Exploring an antibody interface with a DUF4286 family protein

The starting design was an antibody Fv modelled against a mostly helical surface of a DUF4286 family protein from Bacteroidales. All structures here, and every gain or loss in binding, came from computation, and none was checked by experiment.

The target sequence: MSNFVTVMIIYNTTFHVSDEVERMFLDYIRLQYVPMATADGIMNNPILTRVMGSAHDGGMSYALQMQAESVKELQKWCLGTGKTLSARISTHFGNSVVGFTTMMDVIDIK

The starting design: VH: EVQLVQSGAEVKKPGASVKVSCKASGYTFTSFIMYWVRQAPGQGLEWIGEIVPFNGRTNFNEKFKSRATLTVDTSTSTAYLELSSLRSEDTAVYYCARLPNLEYWGQGTLVTVSS VL: DIQMTQSPSSLSASVGDRVTITCKASQNILLFFAWFQQKPGKAPKGLIRSAKTLESGVPSRFSGSGSGTDFTLTISSLQPEDFATYYCQQSKEFPFTFGQGTKVEIK

Predicted structure:
Amino acid sequence: MSNFVTVMIIYNTTFHVSDEVERMFLDYIRLQYVPMATADGIMNNPILTRVMGSAHDGGMSYALQMQAESVKELQKWCLGTGKTLSARISTHFGNSVVGFTTMMDVIDIK
Amino acid sequence: EVQLVQSGAEVKKPGASVKVSCKASGYTFTSFIMYWVRQAPGQGLEWIGEIVPFNGRTNFNEKFKSRATLTVDTSTSTAYLELSSLRSEDTAVYYCARLPNLEYWGQGTLVTVSS
Amino acid sequence: DIQMTQSPSSLSASVGDRVTITCKASQNILLFFAWFQQKPGKAPKGLIRSAKTLESGVPSRFSGSGSGTDFTLTISSLQPEDFATYYCQQSKEFPFTFGQGTKVEIK
Repeated sequence: MSNFVTVMIIYNTTFHVSDEVERMFLDYIRLQYVPMATADGIMNNPILTRVMGSAHDGGMSYALQMQAESVKELQKWCLGTGKTLSARISTHFGNSVVGFTTMMDVIDIK
Repeated sequence: EVQLVQSGAEVKKPGASVKVSCKASGYTFTSFIMYWVRQAPGQGLEWIGEIVPFNGRTNFNEKFKSRATLTVDTSTSTAYLELSSLRSEDTAVYYCARLPNLEYWGQGTLVTVSS
Repeated sequence: DIQMTQSPSSLSASVGDRVTITCKASQNILLFFAWFQQKPGKAPKGLIRSAKTLESGVPSRFSGSGSGTDFTLTISSLQPEDFATYYCQQSKEFPFTFGQGTKVEIK
């Protein structure tokens, strides 16, 4: 490996979204969640995807991924902005949107 | 074009109720939270509460919770604020506004409470 | 409730002046903070979201800074159309609250 070392963490939240609120959820993610989640520069490069083949129980799964370059800053984000945003999802959507978060270290495979 | 058009000015006596309407157009009404704010003459802005149109969930400033009711009619794309047990201190311009970013506001509805 | 305190309550300035308005939150609100402009007889208009991000169509002479508890709105070169009242707002916790306003007047 070169003398250049980069820490990269993928922060993934998978949302199961009831069909009734799908449009509202997508608008909320684009217009509220992502702008706030990335405002401090800790979380970057947001990608929203629909999970193919995830239709189940009148809903669909969506994955929002963001990237962080520091474990320490990510932990700070999780305790502040992330916690606030998670509470907002629950307040606005109730059980119509349920999320689960996974944090993943990027492993170099080159 | 996004528009929020509110009902006309109201004059009420203390103890009465008022119902202000806010008709939305130019966007998918159920996709965006509706915000309610008031401004007493010569005063600043005070948040009353918000409503999620697709399921009717509300969040209130506790100051208003016992007297304020927020509703929607999705068939007419209209939000309503009802304020009961009116007092002279409730004299204000009442605004609806669309989240996020509060880019779009209604024109305001003056409610005057006097004996 | 989170209190938002603006300074000054009013100021007089000339066209071309640099204007600075501050807003202090009674507790940490991260970047859940916005600035609004209101002209007489009009509804408020969003100016800056997330403390620092200009809303669409807002001139670049406006800028926002700060995070946590201390926030600043700066107008680098005041124009005739900028004479208005400016409000800050927190949106971290219910109830959402506004500062008392800062009136910017012609000197």

HC and LC mark the antibody's heavy and light chains, and residues are numbered sequentially along each chain, not by an antibody numbering scheme.

In CDR-H1, HC Thr28 and Ser31 hydrogen-bonded to target Arg23 and Asp27, respectively, while HC Phe32 joined HC Pro100 of CDR-H3 against target Leu31. CDR-H2 bridged from target Val21 and Met24 to target Thr91, His92 and Phe93. CDR-L1 covered another patch, with LC Phe32 nestled among target Met36, Thr81, Thr84 and Leu85, and CDR-L3 gathered around target Arg88. Each round tried a substitution on the incumbent, meaning the best design up to that point.

Round 1. HC S31G removed the side chain of a CDR-H1 serine that rested against target Asp27 and hydrogen-bonded to it. The variant ranked worse, and the starting design remained the incumbent. Glycine made only faint contact with target Met24. A hydroxyl is a good partner for a carboxylate, so losing that pairing probably explains the drop, although glycine may also have loosened the loop.

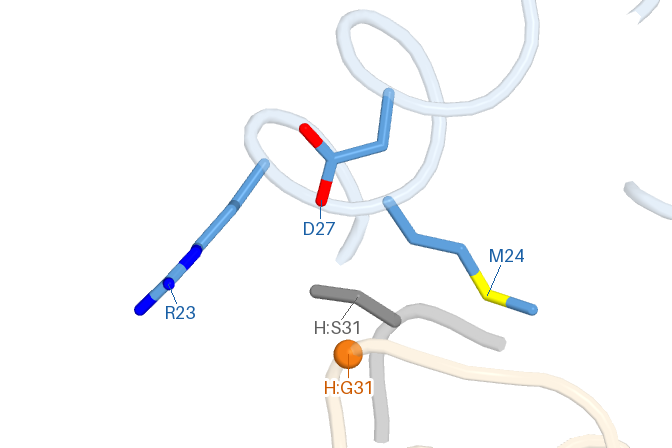
HC S31G is shown with the old side chain in gray, the new residue in orange, and target Arg23, Met24 and Asp27 in blue. Here and below, any dashes link polar atoms that lie close in one sampled model; the discussion ignores those that don't recur across predictions.

Round 2. In CDR-H2, HC Arg57 donated a hydrogen bond to the backbone of target Thr91, and HC R57T exchanged it for a short polar residue. This was predicted to be damaging and was not kept. The new threonine only grazed target Thr91, without the bond. Threonine can donate a hydrogen bond too, but it probably could not span the distance that arginine had covered.

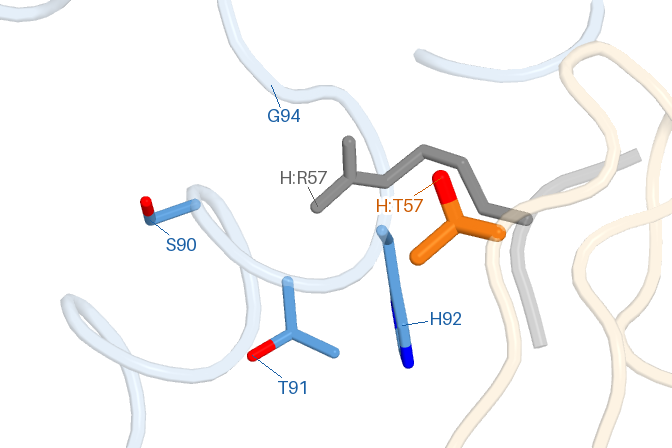
HC R57T is shown beside target Ser90, Thr91, His92 and Gly94.

Round 3. LC S50N lengthened a CDR-L2 serine that lay just within reach of target Pro35, Met36 and Ala39. The design ranked better and became the incumbent. Asparagine settled against target Met36, turning a marginal contact into a real one. The likely benefit was a closer fit to the helix, from a side chain that was a little larger but still neutral and polar.

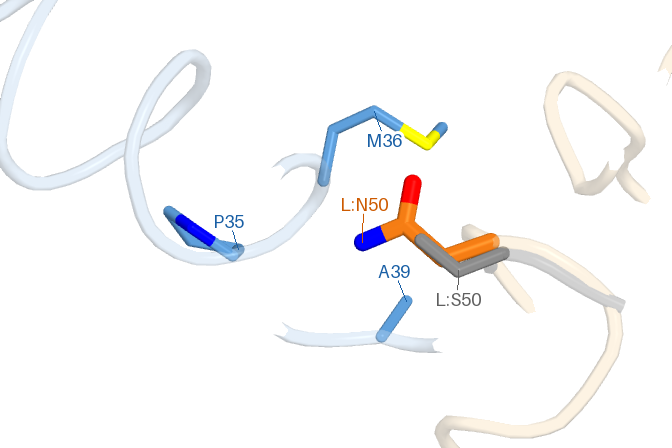
LC S50N is shown with target Pro35, Met36 and Ala39.

Round 4. LC E93D shortened an acidic side chain in CDR-L3, where the glutamate had only brushed target Arg88. The ranking was essentially unchanged, so the incumbent kept its glutamate. Aspartate was just as loosely associated with the arginine. With the charge preserved and little contact to lose, the difference in length seems to have mattered little.

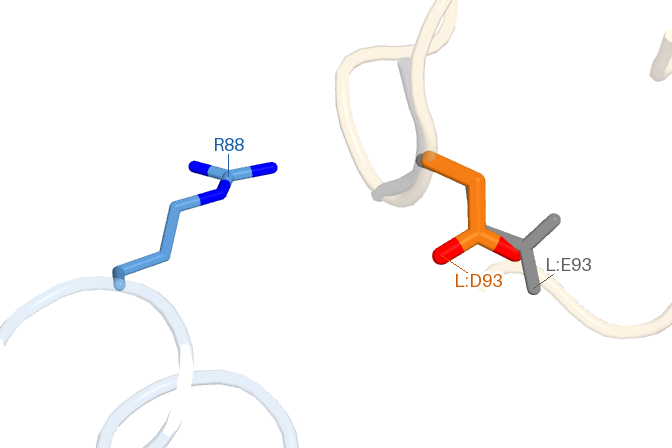
LC E93D is shown near target Arg88.

Round 5. HC S31G came up again, now on the design carrying LC Asn50, where the serine still lay against target Asp27 and hydrogen-bonded to it. It ranked worse than the incumbent, and serine stayed. Glycine skimmed target Met24 and Asp27 without bonding to either. Seeing the same result on both backgrounds strengthened the inference that the serine's hydroxyl was doing useful work.

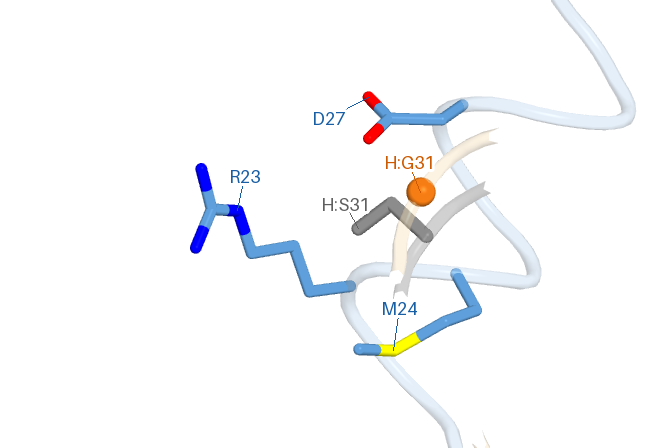
HC S31G is shown alongside target Arg23, Met24 and Asp27.

Round 6. LC L31R put a long, positively charged side chain in place of a CDR-L1 leucine that leaned on target Ala39 and Asp40, where a helix gives way to a loop. The substitution was predicted to be damaging and was dropped. Arginine retained those contacts and added a hydrogen bond to the backbone of target Ala39. Across the interface, however, HC Asn55 lost the bond it made in the incumbent to the backbone of target His92. Accommodating arginine may have shifted the antibody enough to outweigh the local gain.

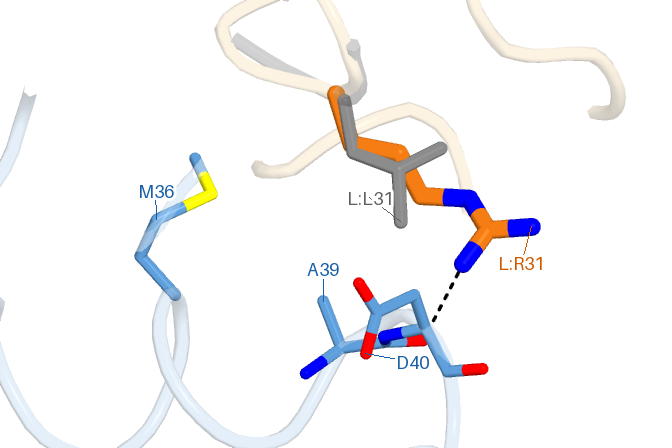
LC L31R is shown with target Met36, Ala39 and Asp40.

Round 7. HC R57V replaced the CDR-H2 arginine, which reached the backbone of target Thr91 with a hydrogen bond, with a small branched hydrophobe. This design ranked far worse, leaving the incumbent in place. Valine scarcely met target Thr91. It is about as short as threonine and has no polar side-chain group, so it plausibly lacked both the reach and the chemistry for this site.

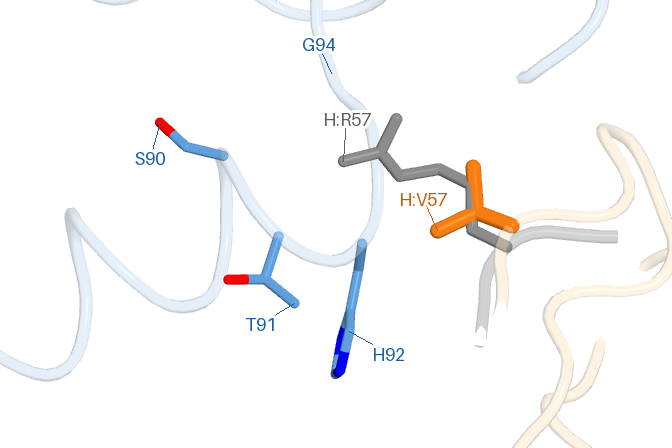
HC R57V is shown near target Ser90, Thr91, His92 and Gly94.

Round 8. LC N50D turned the CDR-L2 amide lying against target Met36 into a carboxylate of almost the same shape. The change was predicted to be severely damaging, and asparagine was retained. Aspartate sat against target Ala39 instead of Met36. Since size hardly changed, charge is the likely culprit: a carboxylate is costly to shield from water beside nonpolar residues, and nearby target Asp40 may have repelled it.

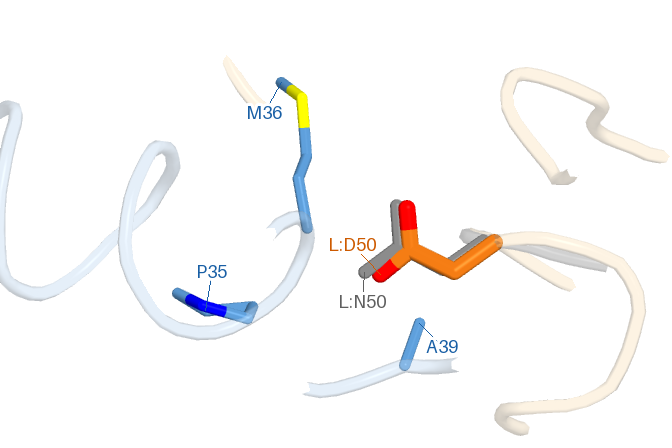
LC N50D is shown beside target Pro35, Met36 and Ala39.

Round 9. LC F96Y added a hydroxyl to a CDR-L3 ring that pressed against target Arg88. The result ranked worse, so phenylalanine stayed. Tyrosine kept only a glancing contact with the arginine. Aromatic rings often pair well with arginine side chains, and the extra hydroxyl may have lacked room here, nudging the ring out of a favorable position.

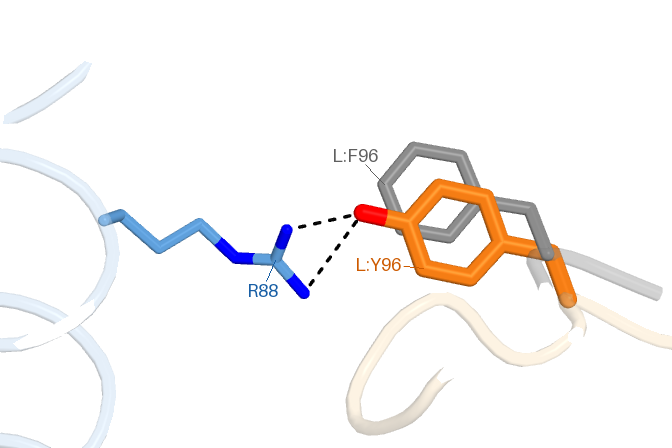
LC F96Y is shown with target Arg88.

Round 10. HC R57H placed an imidazole ring at the CDR-H2 position where arginine hydrogen-bonded to the backbone of target Thr91. The variant ranked far worse and was discarded. Histidine preserved that bond, and HC Val52 gained contact with target Met24. However, HC Ser31 lost its hydrogen bond to target Asp27, as did HC Asn55 to the backbone of target His92. The shorter residue may have held its partner only by drawing the heavy chain out of position. Together with threonine and valine, it suggested that arginine's length or charge mattered beyond the bond itself.

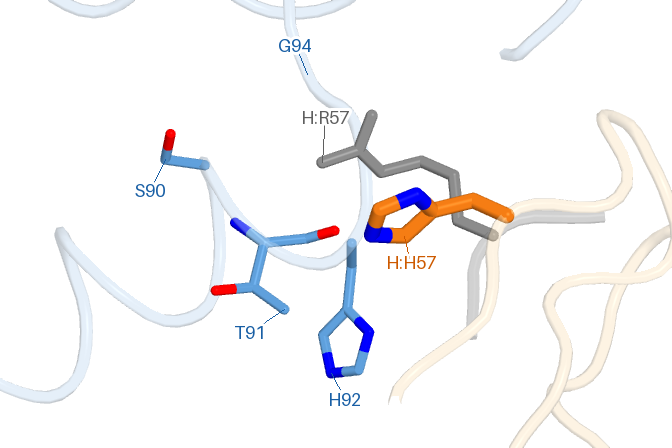
HC R57H is shown alongside target Ser90, Thr91, His92 and Gly94.

Round 11. LC F94Y added a hydroxyl to the CDR-L3 phenylalanine that rested on target Thr91. This was predicted to be advantageous, and the tyrosine joined LC Asn50 in a new incumbent. It kept the contact with target Thr91, extended to target Arg88 and hydrogen-bonded to target His92. HC Glu50 also gained a hydrogen bond to that histidine, while LC Lys92 came against target Thr84. Histidine can both donate and accept hydrogen bonds, so the hydroxyl probably helped organize a polar network linking it to both antibody chains.

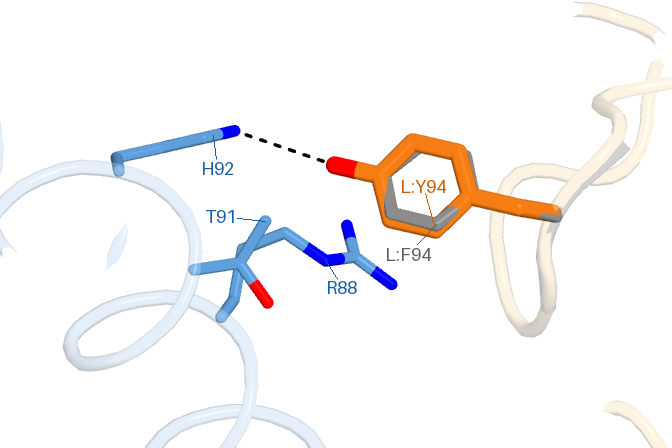
LC F94Y is shown with target Arg88, Thr91 and His92.

Round 12. LC S91T added a methyl group to a CDR-L3 serine that hydrogen-bonded to target Arg88 through its own backbone. The substitution was predicted to be tolerated, ranking about level with the incumbent, and was not carried forward. Threonine made the same bond, and elsewhere HC Ser31 drew closer against target Asp27. Because the link to the arginine used main-chain atoms, it was probably insensitive to so modest a side-chain change.

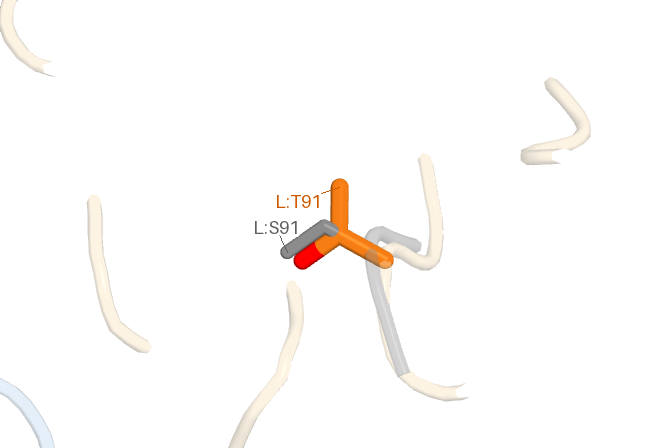
The site of LC S91T is shown in close-up.

Round 13. HC F54V exchanged an aromatic ring in CDR-H2, then in contact with target Val21 and Met24, for a compact aliphatic side chain. The design ranked better and took over as the incumbent. Valine kept the contact with target Val21 but gave up Met24, and HC Ser31 sat more snugly against target Asp27. The contacts alone do not explain the gain, since the same tightening at HC Ser31 had brought no benefit in round 12. Perhaps the ring had been somewhat bulky for this patch.

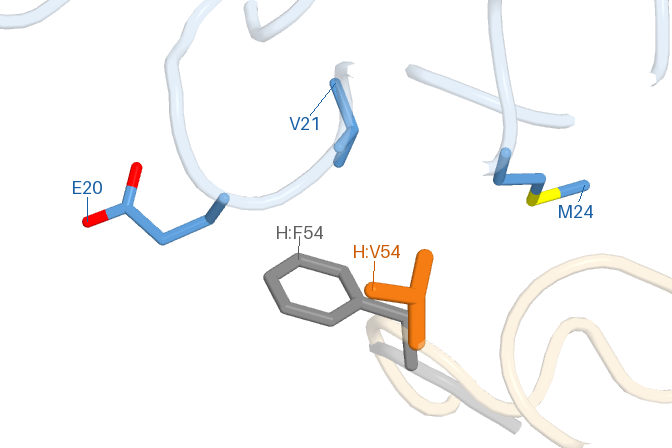
HC F54V is shown beside target Glu20, Val21 and Met24.

Round 14. HC T30N swapped one neutral polar residue for another in CDR-H1, where threonine made only a passing contact with target Met24. It ranked about the same, and the incumbent stood. Asparagine likewise did no more than brush the methionine. Neither side chain engaged the target closely, which probably explains why the choice made little difference.

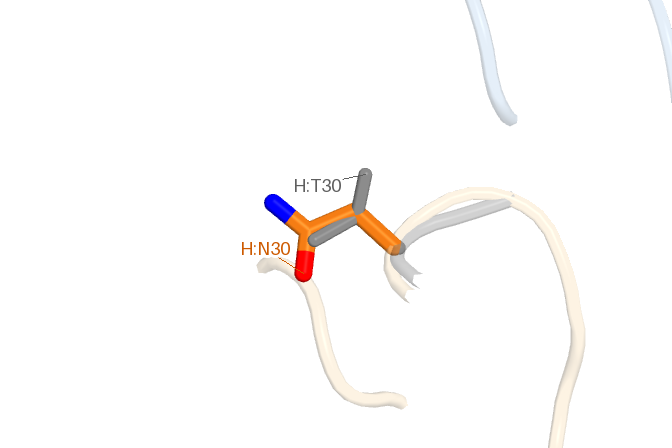
The site of HC T30N is shown in close-up.

Round 15. HC I33S put a small polar residue in place of a CDR-H1 isoleucine that, in the incumbent, lay against target Met24 and His92. The change was predicted to be damaging, so isoleucine was kept. Serine hardly reached either residue. The isoleucine had bridged separate helical stretches of the target, and removing its nonpolar bulk probably left a poorly filled gap between them.

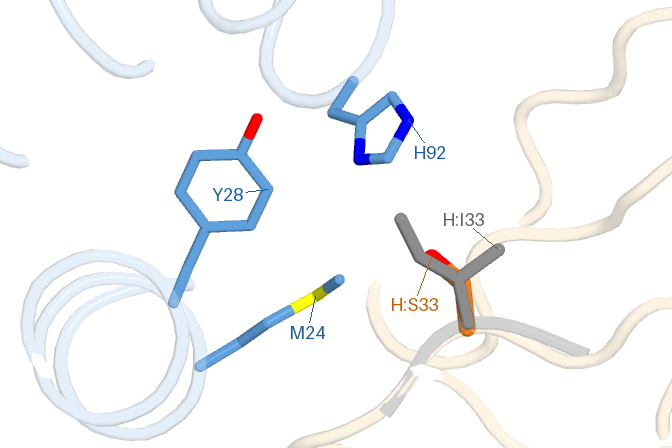
HC I33S is shown with target Met24, Tyr28 and His92.

The best design overall was the incumbent from round 13, carrying LC S50N + LC F94Y + HC F54V. It ranked far better than the starting design, and its interface was predicted with confidence.

The final design: VH: EVQLVQSGAEVKKPGASVKVSCKASGYTFTSFIMYWVRQAPGQGLEWIGEIVPVNGRTNFNEKFKSRATLTVDTSTSTAYLELSSLRSEDTAVYYCARLPNLEYWGQGTLVTVSS VL: DIQMTQSPSSLSASVGDRVTITCKASQNILLFFAWFQQKPGKAPKGLIRNAKTLESGVPSRFSGSGSGTDFTLTISSLQPEDFATYYCQQSKEYPFTFGQGTKVEIK

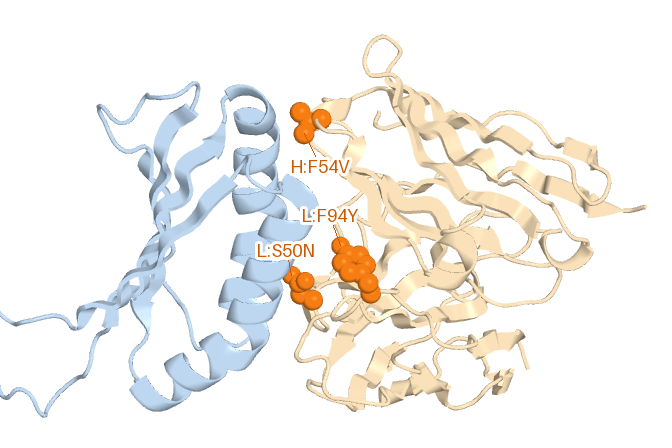
The whole final complex is shown with the target in pale blue, the antibody in pale orange and the side chains that differ from the start as orange spheres.

Against this target, the predictions favor a binder that surrounds the helical stretch from target Arg88 to His92. Target Arg88 was held by the backbones of LC Ser91 and Lys92 and by aromatic rings, with tyrosine preferred at LC 94 and phenylalanine at LC 96. Target His92 drew side-chain hydrogen bonds from LC Tyr94 and HC Glu50, and nonpolar contact from HC Ile33 and Val52. HC Asn55 and Arg57 bonded to the target backbone there, and the long, charged arginine outranked every replacement tried.

Elsewhere, the predictions favor a serine at HC 31 for target Asp27, a compact hydrophobe at HC 54 for target Val21, and a neutral amide at LC 50 for target Met36. HC Thr28, Phe32 and Pro100 and LC Leu30 and Phe32 also carried the modelled interface, though their preferences went untested. Conservative substitutions at HC 30, LC 91 and LC 93 made little difference. The predictions argue against glycine at HC 31, serine at HC 33, shorter residues at HC 57, arginine at LC 31, a negative charge at LC 50 and an added hydroxyl at LC 96. Here they favored a new hydrogen bond when the bonds elsewhere in the interface survived it.